# Fitting an antibody Fv to a helix and loop of a Vagococcus DUF1617 protein

A protein surface that mixes greasy and charged side chains poses an awkward chemical problem. A binder has to cover the nonpolar atoms without stranding polar groups that were comfortable in water. The site on this target, a DUF1617 family protein from Vagococcus, was such a surface, with methionines, tyrosine and lysines along a helix and a partly polar loop beside it.

Target sequence: MKLTITNLQVLNFTQFFNVVSAKGKHARAVAKFMKLVEAKRQEYAEDEYKIVNEYGVKDEDGQLIDPTTYNFRAEDAYKAGKEMMILKNEEVVIDLTEFEPYMSNLIEAIENNNAELKGNDLLIFDELLTELEKLGGN

Starting antibody Fv: VH: QVQLVESGGGVVQPGRSLRLSCAASGFILSDYDMHWVRQAPGKGLEWVALILFIRGQKYYSDSVKGRFTISRDNSKNTLYLQLKSLRPDDTAVYYCVGMSFTPDGEPLNHWGQGTLVTVSS VL: DIQMTQSPSSLSASIGDRVTITCRASRHIDDLLNWYQHKPGRAPKLLIYEASNLQAGVPSRFSGSGSGTDFTFTISSLQPEDFATYYCQQLYGDSHAFGGGTKVDIK

This is the structural model for those sequences.
């Protein structure tokens, strides 16, 4: 069982789980899944930093002026943006073989979430369930 | 089914304000570079404003700088253009435009159908 | 702001003709220039990106060349569906100005 998603989906799913509340077996399933996705988010963050370091505004010593707030020169904005969009749209593969026993609990936790969803969270909810249902179904 | 739908156009008097909206569906708007482009009657395309997906940096043409504000609301998946101190030469069809790239570096370029703003006394 | 001078402003051509349109930037913009086709009542369509790259699904009779300040757009053999207005757009810096457009009409 393998989940193939974009880096953008890795980021959005990571953020979406901030609005998921769960207990017991459901919380365990969410936590195990989040750990697998977080490993991919960390790989993405390393690649993102390379792009920011290439194009970001730097001081006289060649250091990013503010490594927490990435500022680009206007002439680099298109190129930096293009590289970041390419990176965000690249796919990664998450191995869910050992996660398979927790899949039904994860789907239940997402579907039974009490938070009222709107805007982008509705889109992310639909994308997440769609990807998980592909793995659980035929 | 990517779609951009502009709204909020209409007839207004000079000196007044208007807010245009662009609702995105089929994609997450904050992951694209988003533009406003306009076309006055009988004229060519004029770039108006840009908000980058990276950190939401904003750029404006000289013709609108200081009067127009581009923004987005991620909770509504919607782009905005606030038009202030409107002049007759701001009369145009305003297009919402999105740009991104595939992993292979191919552009993903989406245009709305436009919304008409008419500024007349 | 970077000004884009597009020429000619209009031309008349017959089906099968070779059509050439130019854009000149007021300063060096690398290859950061796109070409669009615009027909009345429709949204503009991206044809060429970054001076010379053909957008997926666009016929190979369309091409672009140039870098720096001088750019050329060519239709090698004009077809009935190619009668439209064409625009260049530069993507350099903090201004993304369009050229003035070239209307291509039936002769």
């Amino acid at each position: 069982m393998k989940l193939t998603i974009t880096n953008l989906q890795v980021l959005n799913f990571t953020q979406f789980f901030n609005v998921v509340s769960a207990k017991g077996k459901h919380a365990r399933a969410v936590a195990k899944f989040m750990k697998l996705v977080e490993a991919k988010r960390q790989e993405y963050a390393e690649d993102e930093y390379k792009i920011v370091n290439e194009y970001g505004v730097k001081d006289e010593d060649g250091q990013l002026i503010d490594p927490t707030t990435y500022n680009f020169r206007a002439e680099d904005a298109y190129k930096a943006g293009k590289e970041m969009m390419i990176l965000k749209n690249e796919e990664v593969v998450i191995d869910l073989t050992e996660f398979e026993p927790y899949m039904s609990n994860l789907i239940e936790a997402i579907e039974n979430n009490n938070a009222e969803l709107k805007g982008n969270d509705l889109l992310i909810f639909d994308e997440l369930l769609t990807e998980l249902e592909k793995l659980g179904g035929n | 089914q990517v779609q951009l739908v502009e709204s909020g156009g209409g007839v207004v008097q000079p000196g007044r304000s208007l807010r245009l909206s662009c609702a995105a569906s089929g994609f997450i708007l904050s992951d694209y570079d988003m533009h406003w482009v306009r076309q006055a009657p009988g004229k060519g395309l004029e770039w108006v404003a840009l908000i980058l997906f990276i950190r939401g940096q904003k750029y404006y043409s000289d013709s609108v700088k200081g009067r127009f504000t581009i923004s987005r609301d991620n909770s509504k998946n919607t782009l905005y253009l606030q038009l202030k101190s409107l002049r007759p030469d701001d009369t145009a069809v305003y297009y919402c435009v999105g740009m991104s790239f595939t992993p292979d570096g191919e552009p993903l370029n989406h245009w709305g159908q436009g919304t008409l703003v008419t500024v007349s006394s | 702001d970077i000004q884009m001078t597009q020429s000619p402003s209009s031309l008349s051509a017959s089906i099968g003709d070779r059509v050439t349109i130019t854009c000149r930037a007021s300063r060096h913009i690398d290859d950061l220039l796109n070409w669009y086709q615009h027909k009345p009542g429709r949204a503009p369509k991206l044809l060429i990106y970054e001076a010379s790259n053909l957008q997926a699904g666009v016929p190979s009779r369309f091409s672009g060349s140039g870098s720096g300040t001088d750019f050329t757009f060519t239709i090698s053999s004009l077809q009935p569906e190619d009668f439209a207005t064409y625009y260049c757009q530069q993507l350099y810096g903090d201004s993304h100005a369009f050229g003035g457009g070239t209307k291509v009409d039936i002769k």

Every structure and outcome here came from computational prediction, and no binding was measured. HC and LC mark the antibody's heavy and light chains, each numbered sequentially rather than by an antibody scheme. Residues without a chain label belong to the target. Each design was compared with the parent sequence, meaning the best one up to that point.

## F to S at HC position 101

Changing F to S at HC position 101, in CDR-H3, gave a far poorer predicted binder. The phenyl ring had rested against Y78, K82 and M85 on the helix. Serine kept the backbone hydrogen bond to N89 but reached none of those side chains, suggesting that the ring's nonpolar cover mattered greatly. The starting sequence remained the parent.

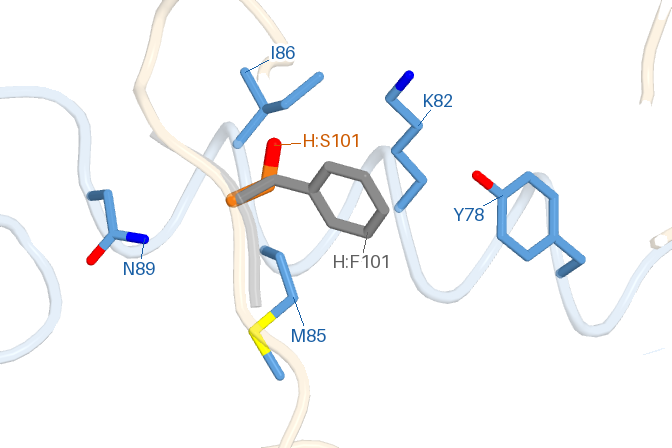
F to S at HC position 101 near Y78, K82, M85 and N89, with the old side chain gray, the new one orange and target residues blue. Here and below, any dashes link polar atoms that lie close in one sampled model; the text follows the consensus of the predictions, so the two can differ.

## I to L at HC position 54 and S to D at HC position 100

With I to L at HC position 54 and S to D at HC position 100, the design was a better predicted binder. In CDR-H2, leucine kept isoleucine's contacts with F72 and M84 and added E48. In CDR-H3, serine had only grazed M85 and N89, whereas aspartate formed a salt bridge with K88 and a hydrogen bond to N89. Either could have helped, and both entered the parent sequence.

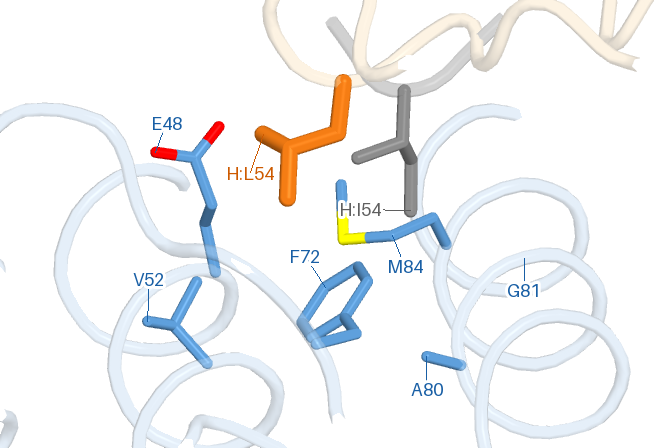
I to L at HC position 54, with E48, F72 and M84.

## F to M at HC position 53 and G to D at LC position 93

Pairing F to M at HC position 53 with G to D at LC position 93 produced a comparable predicted binder. Methionine lost the ring's contact with L8 but still covered M84, M85 and K88, as a flexible nonpolar chain can. LC D93, like the glycine, only skimmed E75. Neither change was kept.

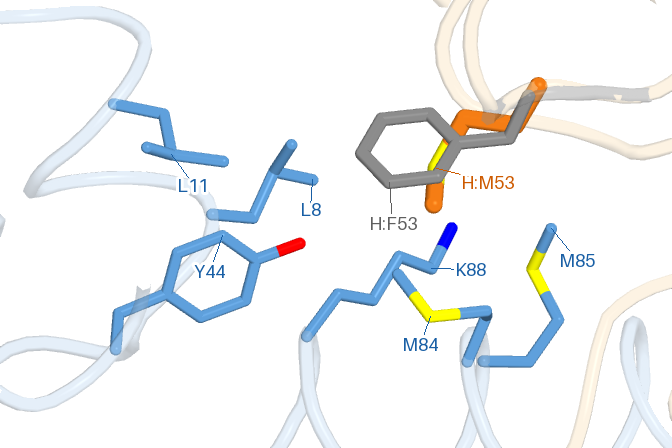
F to M at HC position 53, with L8, M84, M85 and K88.

## L to V at HC position 54

A poorer predicted binder resulted from L to V at HC position 54. Valine, one carbon shorter, held M84 and met Y70 but lost E48 and F72. It was probably too short to span the space between helices and loop, and leucine stayed.

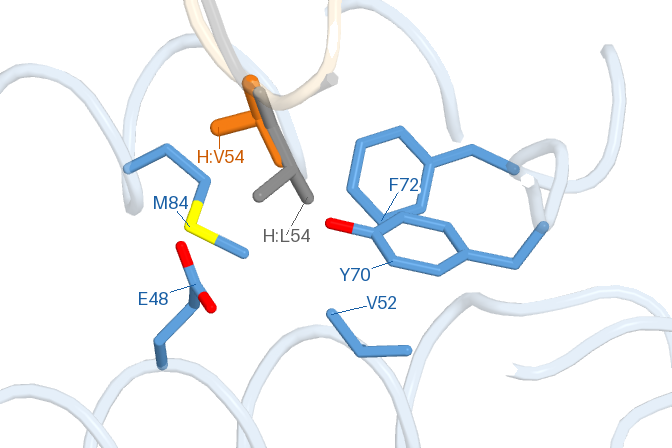
L to V at HC position 54, with E48, Y70, F72 and M84.

## R to V at HC position 55

The design with R to V at HC position 55 was a poorer predicted binder. This CDR-H2 arginine had formed a salt bridge with E48 and a hydrogen bond to the T68 backbone. Valine lay against T69 and Y70 but could supply neither polar interaction, which likely explained the decline. Arginine was retained.

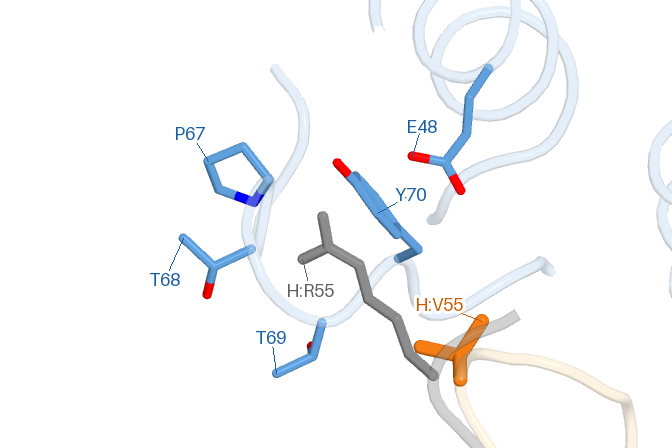
R to V at HC position 55, with E48, T68, T69 and Y70.

## F to W at HC position 27 and F to Y at HC position 101

Together, F to W at HC position 27 and F to Y at HC position 101 made neither a better nor a poorer predicted binder. The CDR-H1 residue stayed marginal, brushing L123 and now N120. HC Y101 preserved the phenylalanine's contacts and added a hydrogen bond to Y78. Such a bond may merely replace one to water. The parent sequence was unchanged.

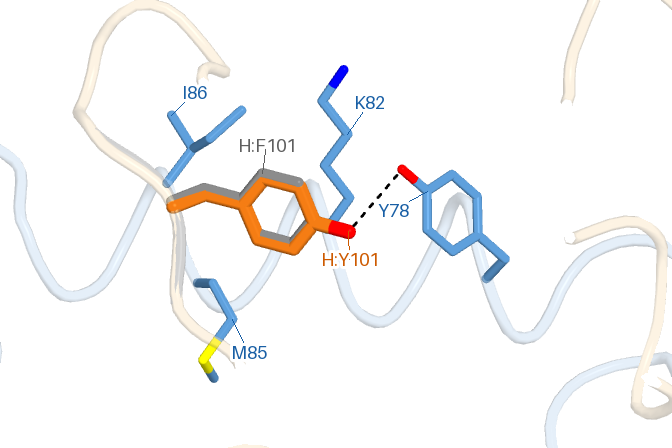
F to Y at HC position 101, with Y78, K82 and M85.

## D to L at HC position 100

Changing D to L at HC position 100 yielded a far poorer predicted binder. Leucine gained nonpolar contact with M85 but gave up the K88 salt bridge and the N89 hydrogen bond. This end of the helix appeared to need a polar partner more than extra hydrophobic cover, so aspartate stayed.

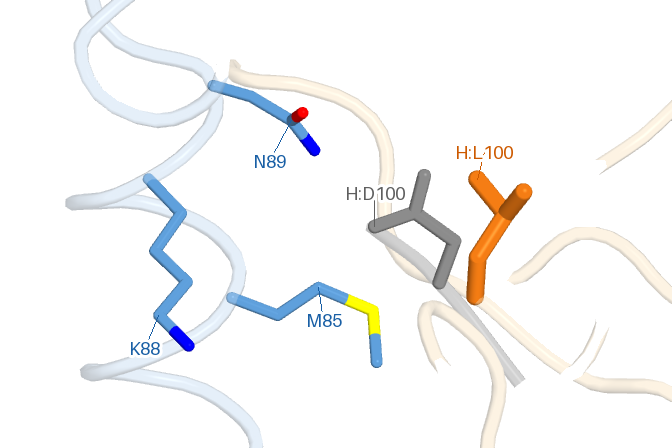
D to L at HC position 100, with M85, K88 and N89.

## I to L at HC position 28 and R to G at HC position 55

A far poorer predicted binder came from I to L at HC position 28 with R to G at HC position 55. The CDR-H1 change kept N120 and exchanged I124 for L123. Glycine lost arginine's bonds to E48 and T68 and hardly reached Y70. That echoed the valine result, although the leucine might have shared the blame. Both were discarded.

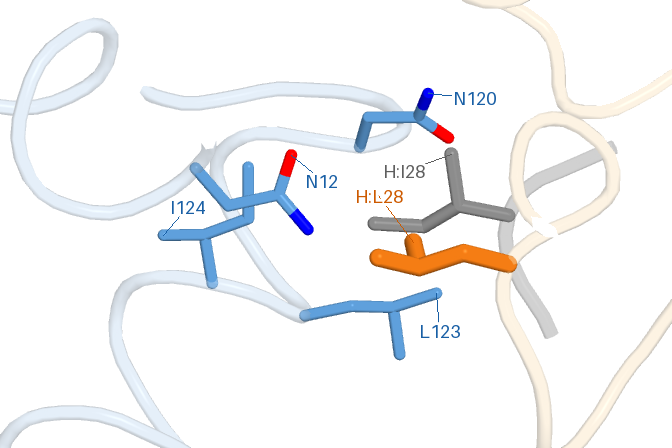
I to L at HC position 28, with N120, L123 and I124.

## Q to L at HC position 57

With Q to L at HC position 57, the design was about as good a predicted binder as the parent sequence. In CDR-H2, glutamine had hydrogen-bonded to the backbone of T69 and Y70, while leucine leaned on N71 and F72 instead. The two ways of holding the loop seemed roughly equivalent, and glutamine remained.

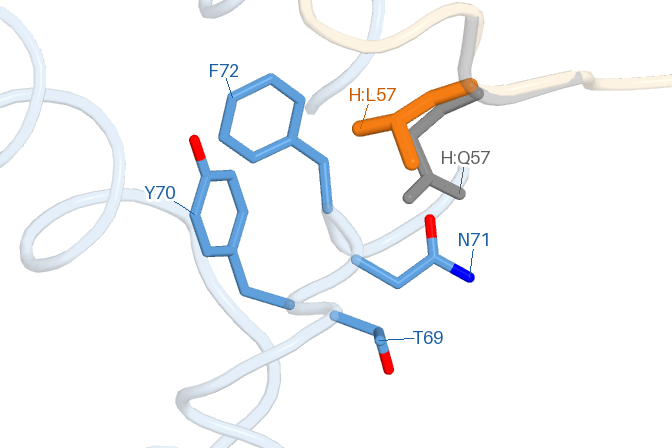
Q to L at HC position 57, with T69, Y70, N71 and F72.

## Y to R at HC position 59

Changing Y to R at HC position 59 made a poorer predicted binder. The CDR-H2 tyrosine had sat against A77, but arginine found no lasting partner on the target. An alanine methyl group offers nothing to a charge, so arginine probably suited this spot badly. It was not kept.

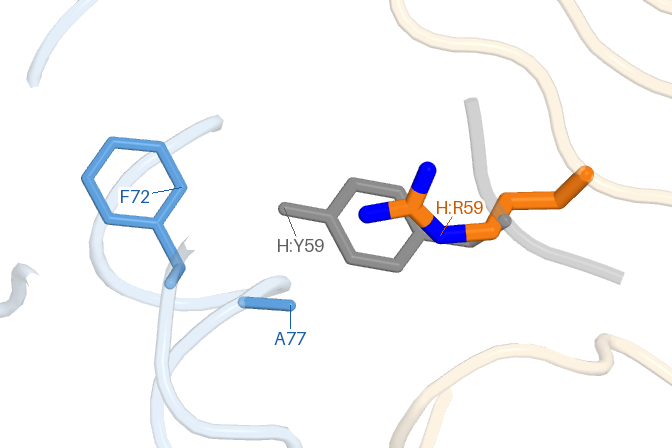
Y to R at HC position 59, with F72 and A77.

## Q to N at HC position 57

The design carrying Q to N at HC position 57 was a poorer predicted binder. Asparagine has the same amide on a shorter stalk, and it lost the backbone hydrogen bonds, only glancing Y70 and N71. Unlike leucine, it offered little packing in exchange, which may explain their different outcomes. Glutamine again stayed.

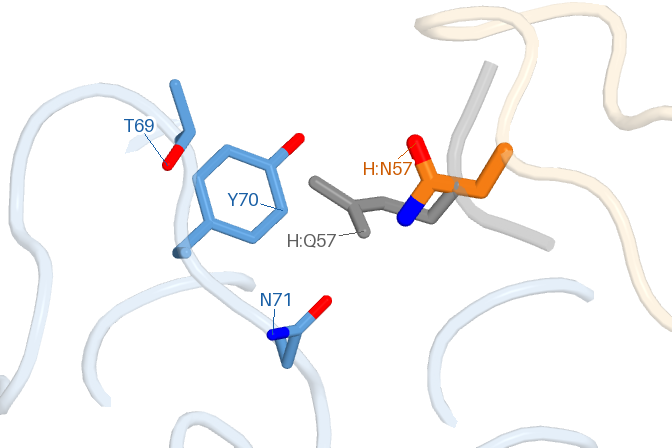
Q to N at HC position 57, with T69, Y70 and N71.

## D to Y at HC position 33 and F to N at HC position 101

Combining D to Y at HC position 33 with F to N at HC position 101 gave a far poorer predicted binder. In CDR-H1, tyrosine added G81 to the aspartate's M85 contact. HC N101 kept M85 and the backbone bond to N89 but lost Y78 and K82. Given the serine result, the missing ring was a plausible cause, though the tyrosine was never tried alone. Neither was carried forward.

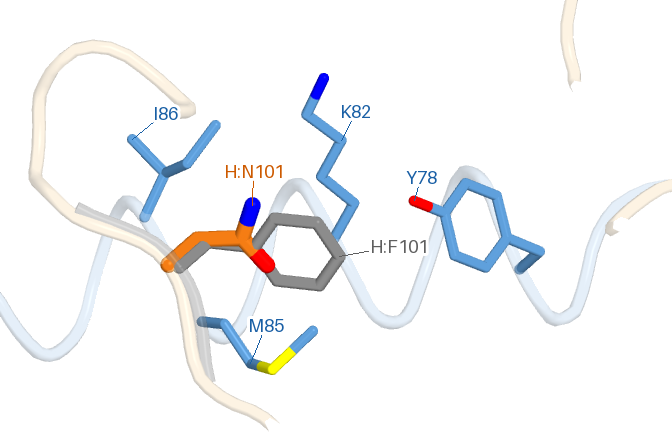
F to N at HC position 101, with Y78, K82 and M85.

## D to N at HC position 31 and D to S at LC position 94

D to N at HC position 31 and D to S at LC position 94 left an essentially equal predicted binder. The CDR-H1 asparagine still touched L8 but lost a hydrogen bond to N12, and the CDR-L3 serine drew back from A74. Neither negative charge appeared essential. The parent sequence stood.

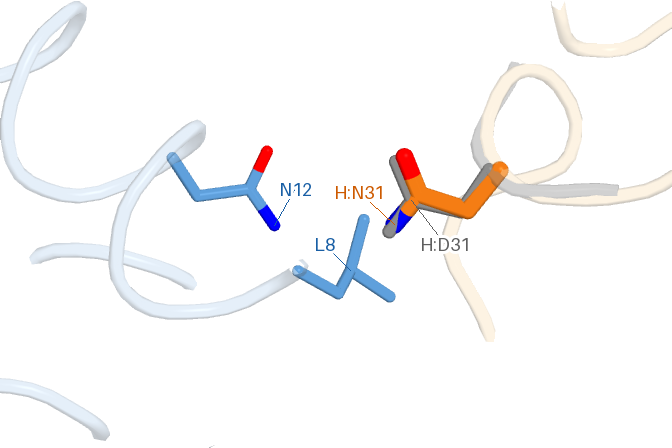
D to N at HC position 31, with L8 and N12.

## Y to F at HC position 59

Changing Y to F at HC position 59 produced a better predicted binder. Without the hydroxyl, the ring touched A74 as well as A77. Nearby, HC Q57 gained contact with F72 and lost its hydrogen bond to Y70. A wholly nonpolar ring probably suited the alanine methyl groups better, and this design became the parent sequence.

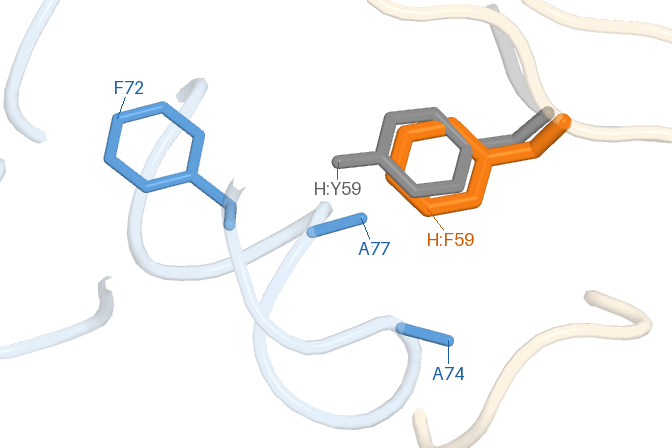
Y to F at HC position 59, with F72, A74 and A77.

## L to I at HC position 54 and D to S at HC position 100

With L to I at HC position 54 and D to S at HC position 100, both starting residues, the design was a far poorer predicted binder. Isoleucine kept F72 and M84 but traded E48 for Y70. Serine lost the bonds to K88 and N89. This supported the earlier pair without separating their contributions, and HC L54 and HC D100 stayed.

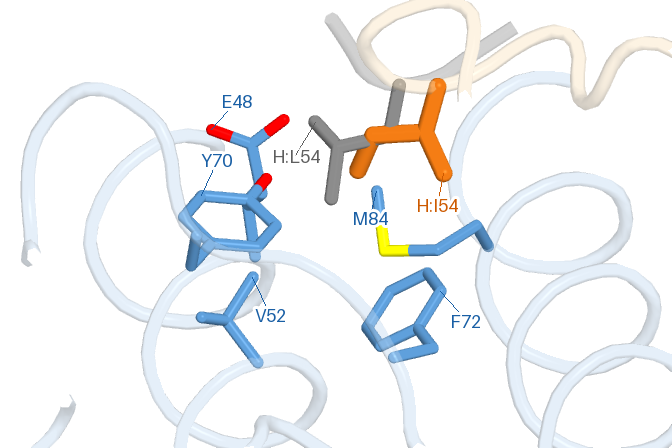
L to I at HC position 54, with E48, Y70, F72 and M84.

## Y to A at HC position 32, P to A at HC position 103, D to N at HC position 104 and D to R at LC position 94

The design combining Y to A at HC position 32, P to A at HC position 103, D to N at HC position 104 and D to R at LC position 94 was a better predicted binder. HC A103 touched E90 as well as the proline's partner, N89, and HC D31 gained a backbone hydrogen bond to K88. HC position 32 stayed marginal, HC position 104 stayed off the target, and LC R94 touched A74 as aspartate had.

These small shifts did not clearly explain the gain, and no single change could be credited. All four passed into the parent sequence.

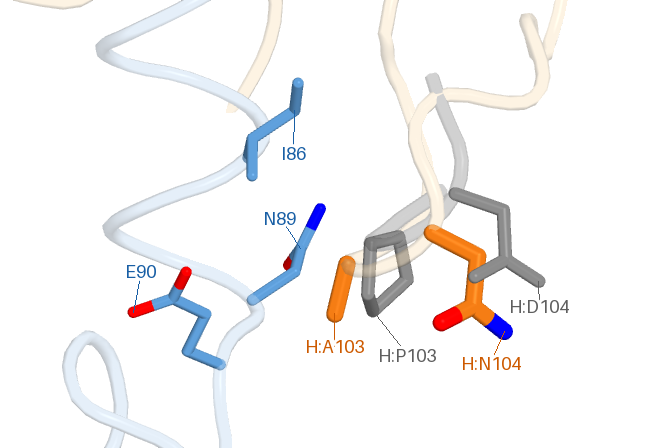
P to A at HC position 103 and D to N at HC position 104, with I86, N89 and E90.

## F to R at HC position 59

A far poorer predicted binder followed from F to R at HC position 59. The ring's contacts with A74 and A77 vanished, and arginine again settled on nothing. HC L52, HC F53 and HC L54 also lost contacts, suggesting that the ring helped seat CDR-H2. Phenylalanine was retained.

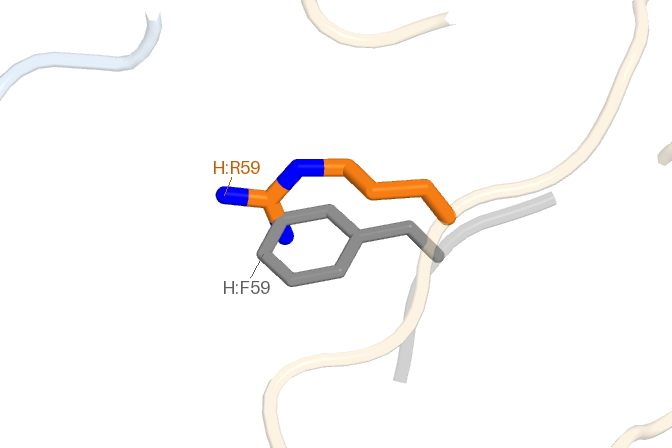
F to R at HC position 59, with the old binder laid onto the new pose and no target residue close enough to draw.

## The resulting antibody

The best design overall was the one from the four combined changes. It carried HC A32, HC L54, HC F59, HC D100, HC A103, HC N104 and LC R94. It was a far better predicted binder than the starting sequence, with a confidently modelled interface.

Final antibody Fv: VH: QVQLVESGGGVVQPGRSLRLSCAASGFILSDADMHWVRQAPGKGLEWVALILFLRGQKFYSDSVKGRFTISRDNSKNTLYLQLKSLRPDDTAVYYCVGMDFTANGEPLNHWGQGTLVTVSS VL: DIQMTQSPSSLSASIGDRVTITCRASRHIDDLLNWYQHKPGRAPKLLIYEASNLQAGVPSRFSGSGSGTDFTFTISSLQPEDFATYYCQQLYGRSHAFGGGTKVDIK

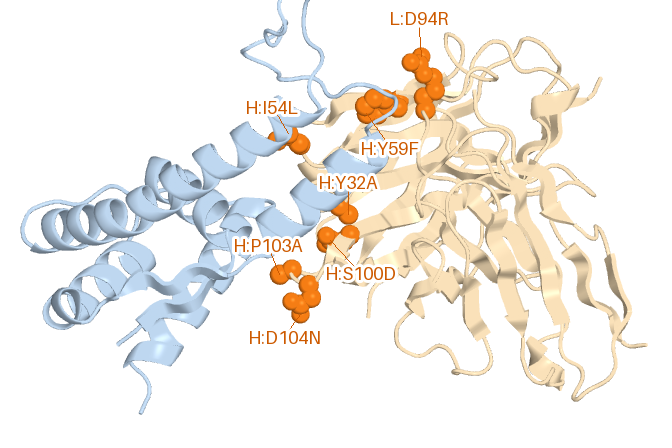
The whole final complex, with the target pale blue, the binder pale orange and side chains that differ from the start as orange spheres.

## What this target wants from a binder

Along the helix, the predictions favored an aromatic ring at HC position 101 over Y78, K82 and M85, beside an aspartate at HC position 100 facing K88 and N89. HC position 53 covered M84 and M85, apparently with either phenylalanine or methionine. LC L32, LC E50 and LC L91 also held Y78, with LC E50 pairing with K82, but these were never varied.

Toward the loop, the predictions favored leucine at HC position 54 between F72 and M84, arginine at HC position 55 for E48 and the loop backbone, and phenylalanine at HC position 59 over A74 and A77. HC position 57 accepted glutamine or leucine.

The changes to avoid, on these predictions, were small polar residues at HC position 101, leucine in place of HC D100, loss of HC R55, arginine at HC position 59, and shortening to valine at HC position 54 or asparagine at HC position 57. Overall, the modelled interface favored nonpolar side chains over the site's greasy patches and opposite charges within reach of K88 and E48.